Substitutions in a minibinder against bacterial delta-aminolevulinic acid dehydratase

Target sequence: MPKDKKTYQMDCANRIEAMRETEMDIAEGADIVMVKPGLAYLDVIRDIKNEFDVPIAAYQVSGEYAMIKAASEKGWLEHDQIILESTMAFKRAGANLIASYFAKDIAKLIG

Starting binder: RLEIARIKITPFPLPDGDGIEVRLRMRDRDDDDFLEFSFTLYDDGRVVSARRRDNDDVRPQNARLNDDGDIFLFADEDDALGLYMDFFDD

In silico complex, binder last:
Amino acid sequence: MPKDKKTYQMDCANRIEAMRETEMDIAEGADIVMVKPGLAYLDVIRDIKNEFDVPIAAYQVSGEYAMIKAASEKGWLEHDQIILESTMAFKRAGANLIASYFAKDIAKLIG
Amino acid sequence: RLEIARIKITPFPLPDGDGIEVRLRMRDRDDDDFLEFSFTLYDDGRVVSARRRDNDDVRPQNARLNDDGDIFLFADEDDALGLYMDFFDD
């Protein structure tokens, strides 16, 4: 089914609200702004990076963690590979920090 | 559902050195609910304490850095939720 106008307008509204929220958080003294969930909203991370000069954190939520674990246990994804790829996706989008349930795995794989 | 959370870093003097407090707050504007993590650490990254707050419910959290010094780990119940910073040094 082709995307209807309603789906497109909801995506734009989410972006607009995210940018307004980011601006308000910075004005209220935030030192870092975090996007949650991070993987589903890499485009929002990129938009914030382009518009504001604030460090950005990406939050890899427990649902994203659970999906990766389930798929890896079934052999559909390579566990360490997908963790590294998602980490690099956050960094490539513009995140300066990652909040993740894979933090220990990331440290082992990179460190 | 997309949320934008704010992180606040404030100086936190400790008895044997300088430190910081990091406070992360996620808020549901429609329900006036929030989830807040806070942790206190020395400037060298050693964690003094970590806490989780769901509105009025406050509980301690575990948080530790690995030997690399740039990773903050804090547990949500039995899971580690951490902040990884090695690739963000610009």

All structures and binding effects here are computed predictions, not measurements.

1. The first candidate is E3R/A5L. On the binder's first strand, Glu3 forms a salt bridge with target Lys36, and Ala5 pairs backbones with target Met34. Relative to the start, the pair makes a far better predicted binder and becomes the template, meaning the best design so far. The strand slides: Arg3 pairs with Met34, despite the like charge of Lys36 nearby, while Leu5 pairs with target Asp31 and Ile32 and packs against Ile32 and Met34. Added hydrophobic contact may help, but neither substitution can be credited alone.

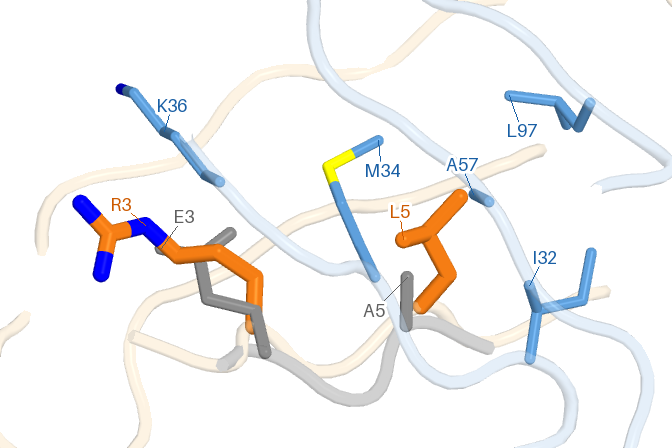
E3R/A5L near target Ile32, Met34 and Lys36, with the old binder overlaid on the new pose (old side chains gray, new ones orange, target residues blue). Only one of the repeated predictions is pictured each time, with dashes for its possible hydrogen bonds; the discussion ignores those that don't recur across predictions.

2. M26F changes a second-strand methionine that rests on target Met34. This variant is thought to be much less able to bind, so the template stays. Phe26 finds no lasting contact, and the pose moves. A rigid ring probably cannot fit where the flexible methionine does.

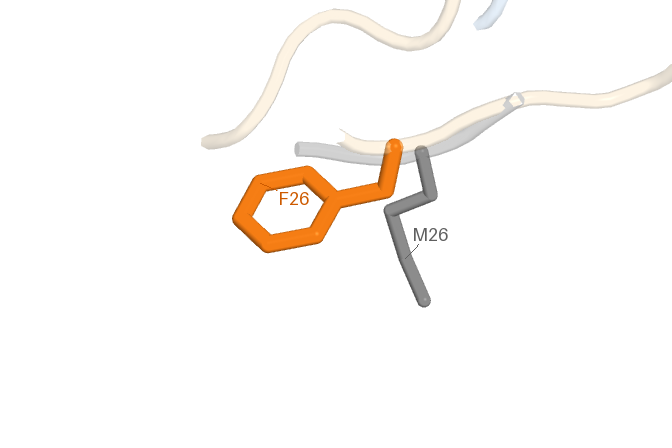
M26F, with the old binder overlaid on the new pose and no target residue close enough to draw.

3. D79G removes a loop aspartate that lies against target Tyr65. With this substitution, the template is predicted to be outperformed, so Gly79 is carried forward. It only grazes target Tyr65 and Tyr101, so new contacts do not explain the gain. Glycine may relax the loop or spare it the cost of partly burying a charge.

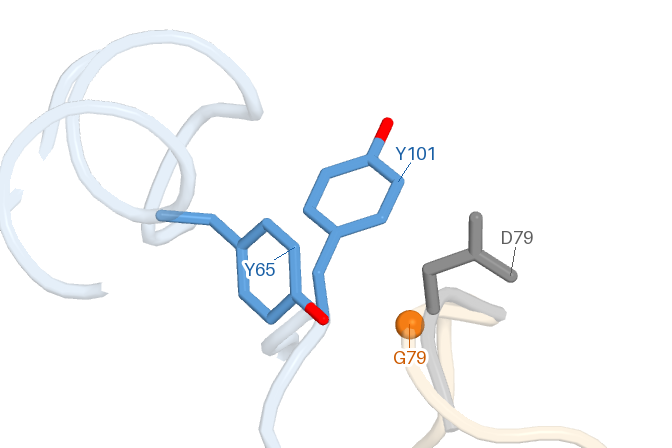
D79G beside target Tyr65 and Tyr101.

4. F87T replaces a binder loop residue whose ring sits against target Ile32, Asn96 and Leu97. It is likely a setback and is dropped. Thr87 keeps no stable contact, presumably being too short and polar to cover this largely hydrophobic patch.

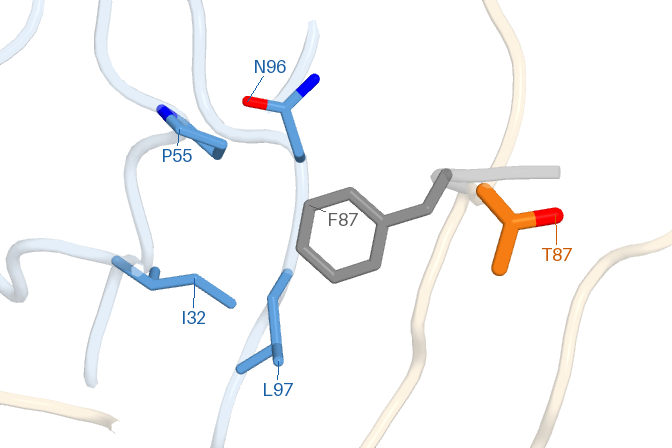
F87T with target Ile32, Pro55, Asn96 and Leu97.

5. F87V puts valine in place of the same ring on target Ile32, Asn96 and Leu97. Predicted binding is severely impaired, and Phe87 stays. Val87 holds no lasting contact either. The pose shifts, and binder Arg64 and Asn66 lose target Ala107 and Gly111. Since valine is nonpolar, the two results suggest that this site needs reach and bulk as well as hydrophobicity.

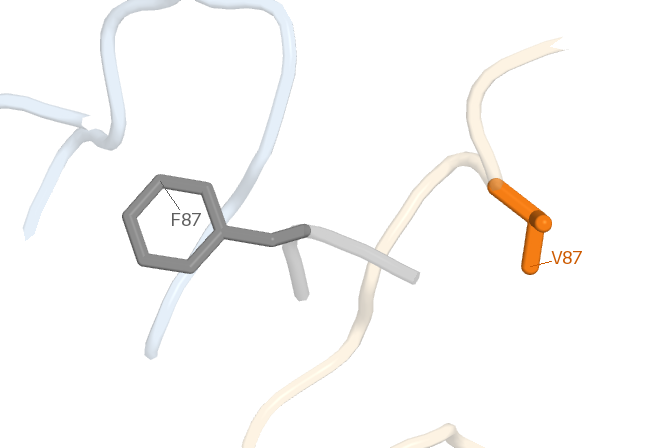
F87V, with the old binder overlaid on the new pose and no target residue within drawing range.

6. I7K alters a first-strand isoleucine that touches target Asp31 and Ile32 and hydrogen-bonds to Asp31 through its backbone. The predicted effect on binding is neutral, leaving the template as it is. Lys7 loses Asp31 but still lies against Ile32, where its long carbon chain may stand in for isoleucine.

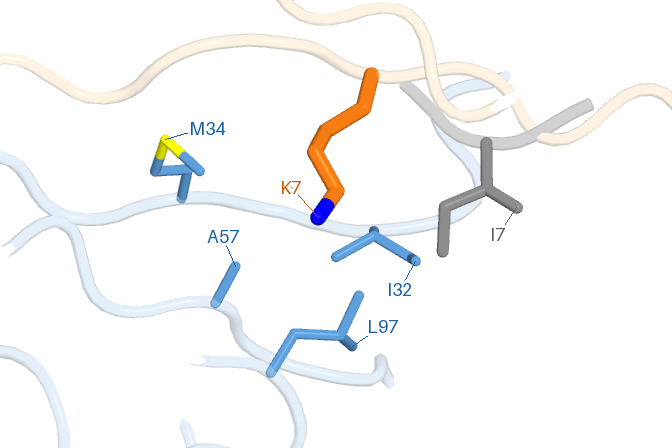
I7K overlaid in the new pose, with target Ile32, Met34, Ala57 and Leu97.

7. I7H/D78H changes both Ile7, which contacts target Asp31 and Ile32, and the binder loop residue Asp78, which forms a salt bridge with target Lys104. Relative to the template, this makes a far poorer predicted binder, and it is discarded. No reliable pose emerges, so there are no new contacts to read. A poorly fitting ring at 7, loss of the charge pair at 78, or both could be responsible.

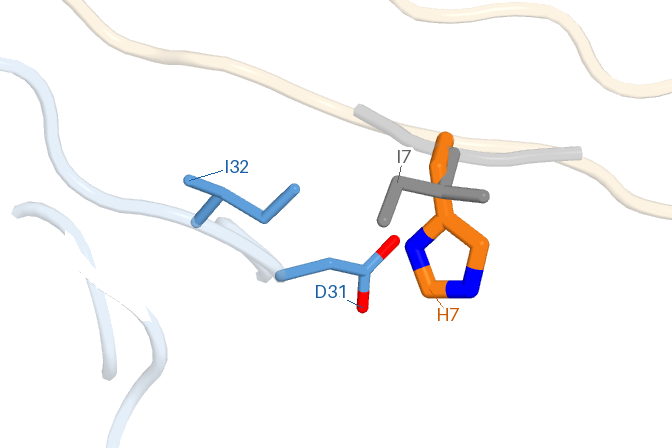
The I7H substitution beside target Asp31 and Ile32.

8. M85I falls in the binder's ninth strand, where Met85 leans on target Leu97. The variant is thought to be just as able to bind, and Met85 is retained. Ile85 makes the same contact, suggesting that either hydrophobic shape will serve.

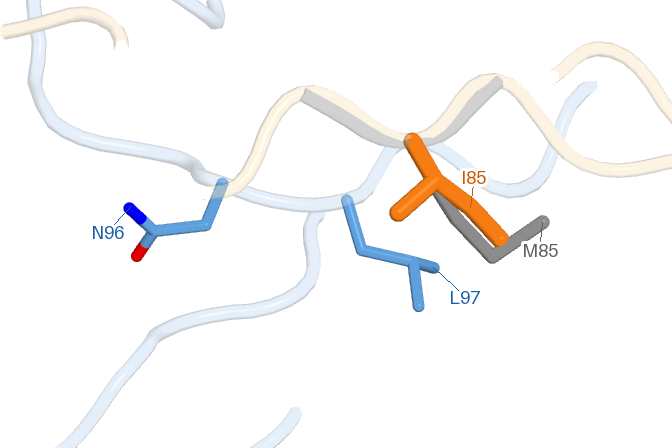
M85I next to target Asn96 and Leu97.

9. D76W replaces a loop aspartate whose backbone hydrogen-bonds to target Lys104. Here the template is expected to remain the better binder by a wide margin. Trp76 packs against target Tyr59 and hydrogen-bonds to it, but in a shifted pose that loses the Lys104 bond and the contacts of binder Arg64 and Asn66 with target Ala107 and Gly111. The large ring seems to gain its site at the expense of the wider interface.

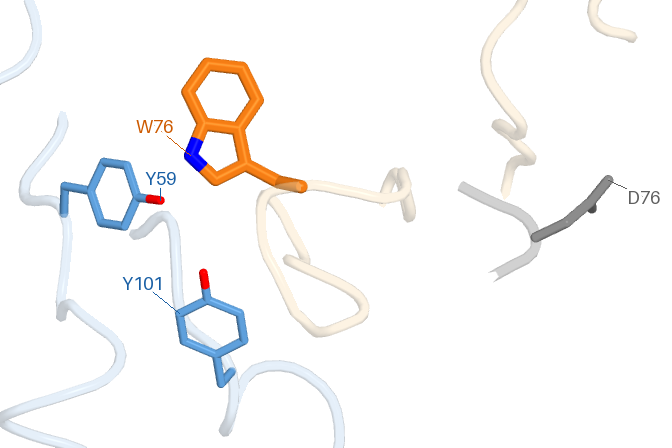
D76W with target Tyr59 and Tyr101, the old binder overlaid on the new pose.

10. R6Y changes a first-strand arginine that, in this template, touches target Ala30. It is likely a step backward and is not kept. Tyr6 spreads over target Asp25, Glu28, Gly29 and Ala30 and hydrogen-bonds to the Glu28 backbone. However, the pose moves, and binder Arg64 and Asn66 again lose their partners, which may outweigh the local gains.

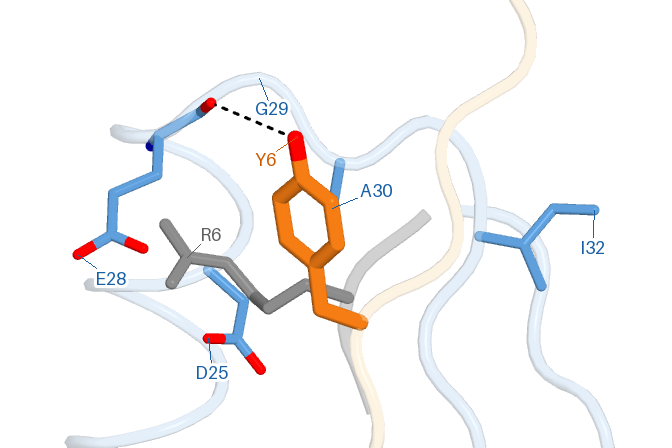
R6Y overlaid in the new pose, with target Asp25, Glu28, Gly29, Ala30 and Ile32.

11. L5M revisits Leu5, which pairs with the backbone of target Asp31 and Ile32 and packs against Ile32 and Met34. Predicted binding is improved, and this becomes the template. Met5 pairs with Met34, as the original alanine did, and its side chain also reaches target Lys36. Binder Ile4 gains target Val35, while binder Lys8 gains a salt bridge to Asp31 and a hydrogen bond to the target Gly29 backbone. The long, unbranched side chain appears to suit this strand alignment.

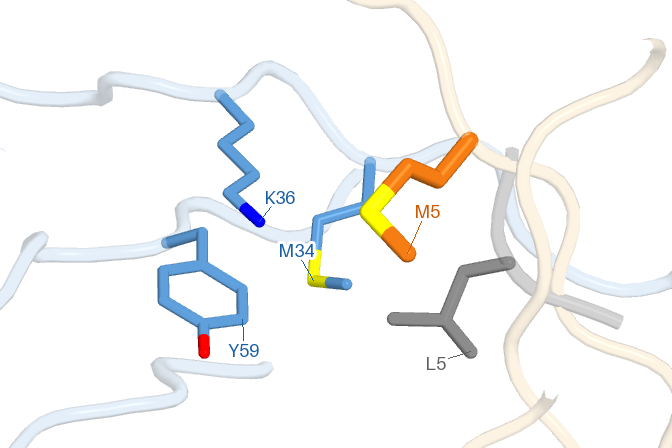
L5M with target Met34, Lys36 and Tyr59, the old binder overlaid on the new pose.

12. A75V/A80K enlarges two loop alanines. Ala75 only brushes target Lys104, and Ala80 skims target Ser100, Tyr101 and Ala103. The pair has no clear predicted effect, so the template stands. Both new side chains remain marginal to the interface. Nearby, binder Asp76 trades its backbone bond to Lys104 for a salt bridge, and binder Asp78 comes close to the like-charged target Asp105, so small gains and losses may cancel.

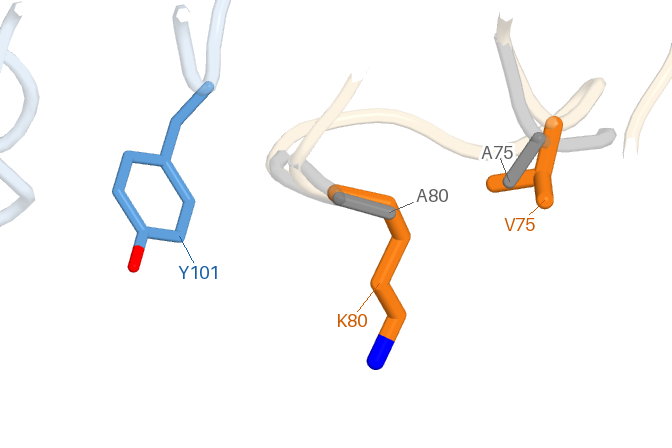
A75V/A80K, with target Tyr101 drawn.

13. G82Q adds a side chain to a ninth-strand glycine that pairs backbones with target Ser100. Relative to the template, it makes a much poorer predicted binder and is dropped. Gln82 keeps the pairing, touches target Ala103 and hydrogen-bonds to the target Lys104 backbone. Yet binder Phe72, Leu83 and Tyr84 lose contact with target Ile110, Leu97 and Thr87, respectively. The side chain probably wedges the surfaces apart.

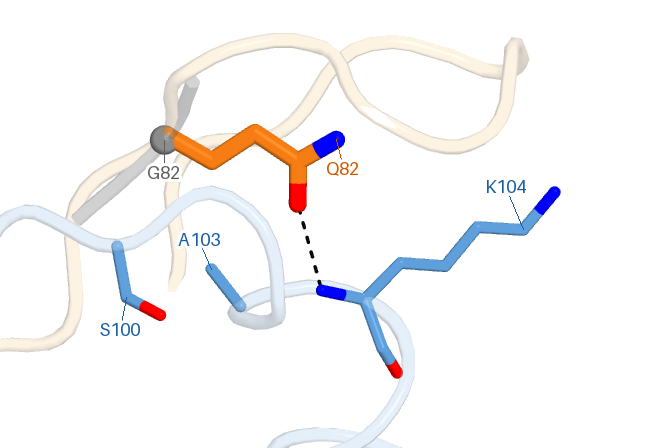
G82Q with target Ser100, Ala103 and Lys104.

14. R6S shortens Arg6, which now lies against target Asp25 and forms salt bridges with it and Glu28. The variant is thought to bind about equally well, and Arg6 stays. Ser6 still touches Asp25 without either bridge, and binder Ile7 picks up target Leu97. These charge pairs may add little overall, so the trouble with tyrosine was more likely its ring than the missing charge.

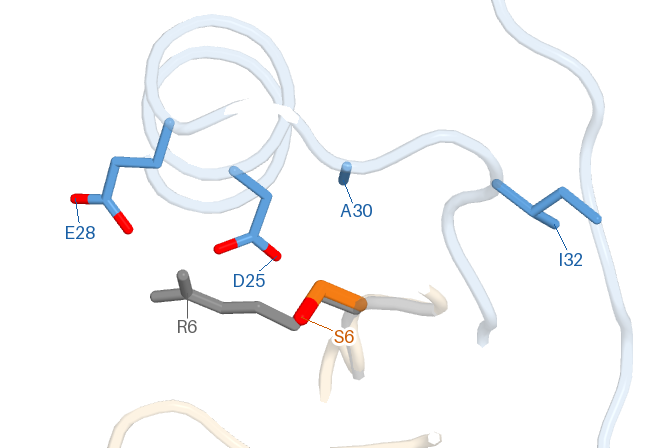
R6S with target Asp25, Glu28, Ala30 and Ile32.

15. G82S places serine at the glycine paired with target Ser100. The template is predicted to remain much the better binder. Ser82 preserves the pairing and touches target Ala103, but binder Ile4 and Asp86 lose their packing with target Val35 and Lys91. With serine and glutamine both so costly, there seems to be little room here for a side chain.

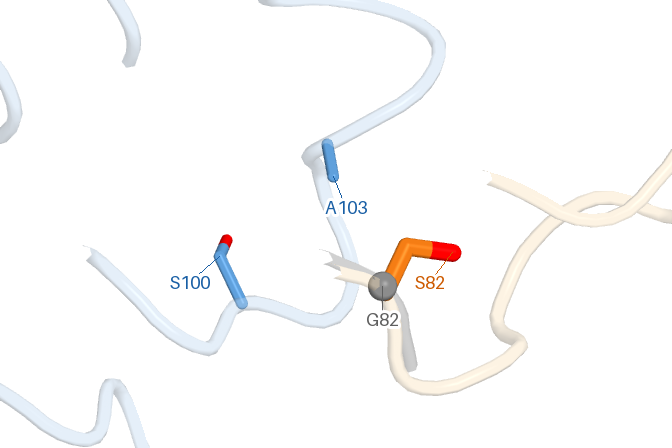
G82S beside target Ser100 and Ala103.

16. M5V/D86H changes Met5, which lies across target Met34 and Lys36, and the binder loop residue Asp86, which forms a salt bridge with target Lys91 and backbone bonds with target Asn96. The pair is likely a setback and is not adopted. Val5 slips to the Asp31 and Ile32 pairing that leucine had. His86 still touches Lys91 but loses the salt bridge and one bond to Asn96. Either change could account for the decline.

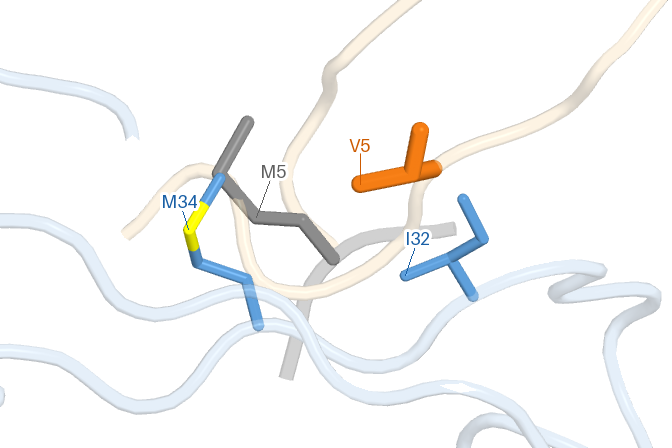
The M5V substitution with target Ile32 and Met34, the old binder overlaid on the new pose.

17. A80D puts a negative charge on the loop position that skims target Ser100, Tyr101 and Ala103. Predicted binding is essentially unchanged, and Ala80 stays. Asp80 is just as peripheral as alanine or lysine, which suggests that the position mostly faces solvent.

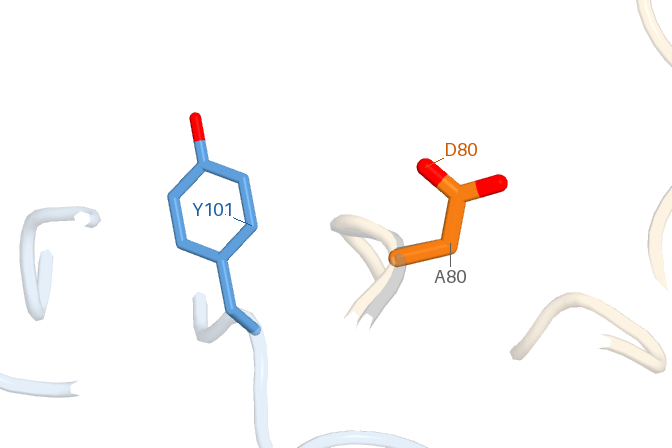
A80D near target Tyr101.

The best design overall is candidate 11, carrying E3R/A5M/D79G relative to the start. It has a confidently modelled interface and is predicted to bind far better than the starting binder.

Final binder: RLRIMRIKITPFPLPDGDGIEVRLRMRDRDDDDFLEFSFTLYDDGRVVSARRRDNDDVRPQNARLNDDGDIFLFADEDGALGLYMDFFDD

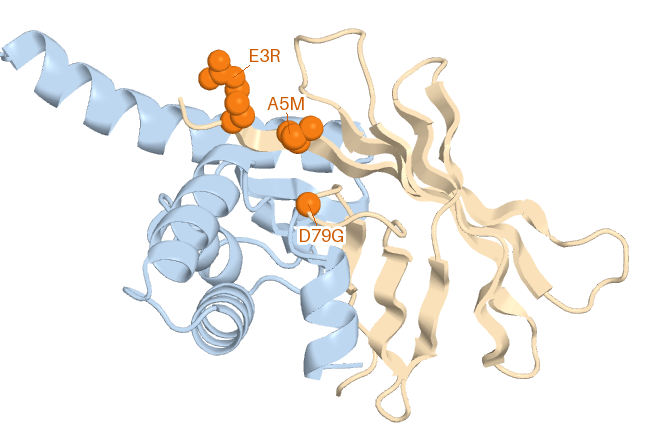
The final complex, with the target pale blue, the binder pale orange and the side chains that differ from the start as orange spheres.

For this target, the predictions favor a binder that pairs backbones along two stretches: binder residues 3 to 9 with target Asp31 to Lys36, and binder residues 82 to 86 with target Asn96 to Ser100. Hydrophobic side chains should cover these strands, with methionine at 5 and 26 over target Met34, a large ring at 87 over target Ile32 and Leu97, and methionine or isoleucine at 85. Binder Phe72, Phe74 and Tyr84 cover the target helix from Ala103 to Ile110 in the model, though none is varied here.

Glycine is strongly favored at 82 and preferred to aspartate at 79. Binder Asp78 and Asp86, which face target Lys104 and Lys91, are reasonable to keep, although each is replaced only alongside another substitution. Position 80 tolerates either charge, 6 accepts serine and 7 accepts lysine. The predictions argue against a side chain at 82, a small residue at 87, and bulky rings at 6, 26 or 76, even where a ring adds contacts of its own.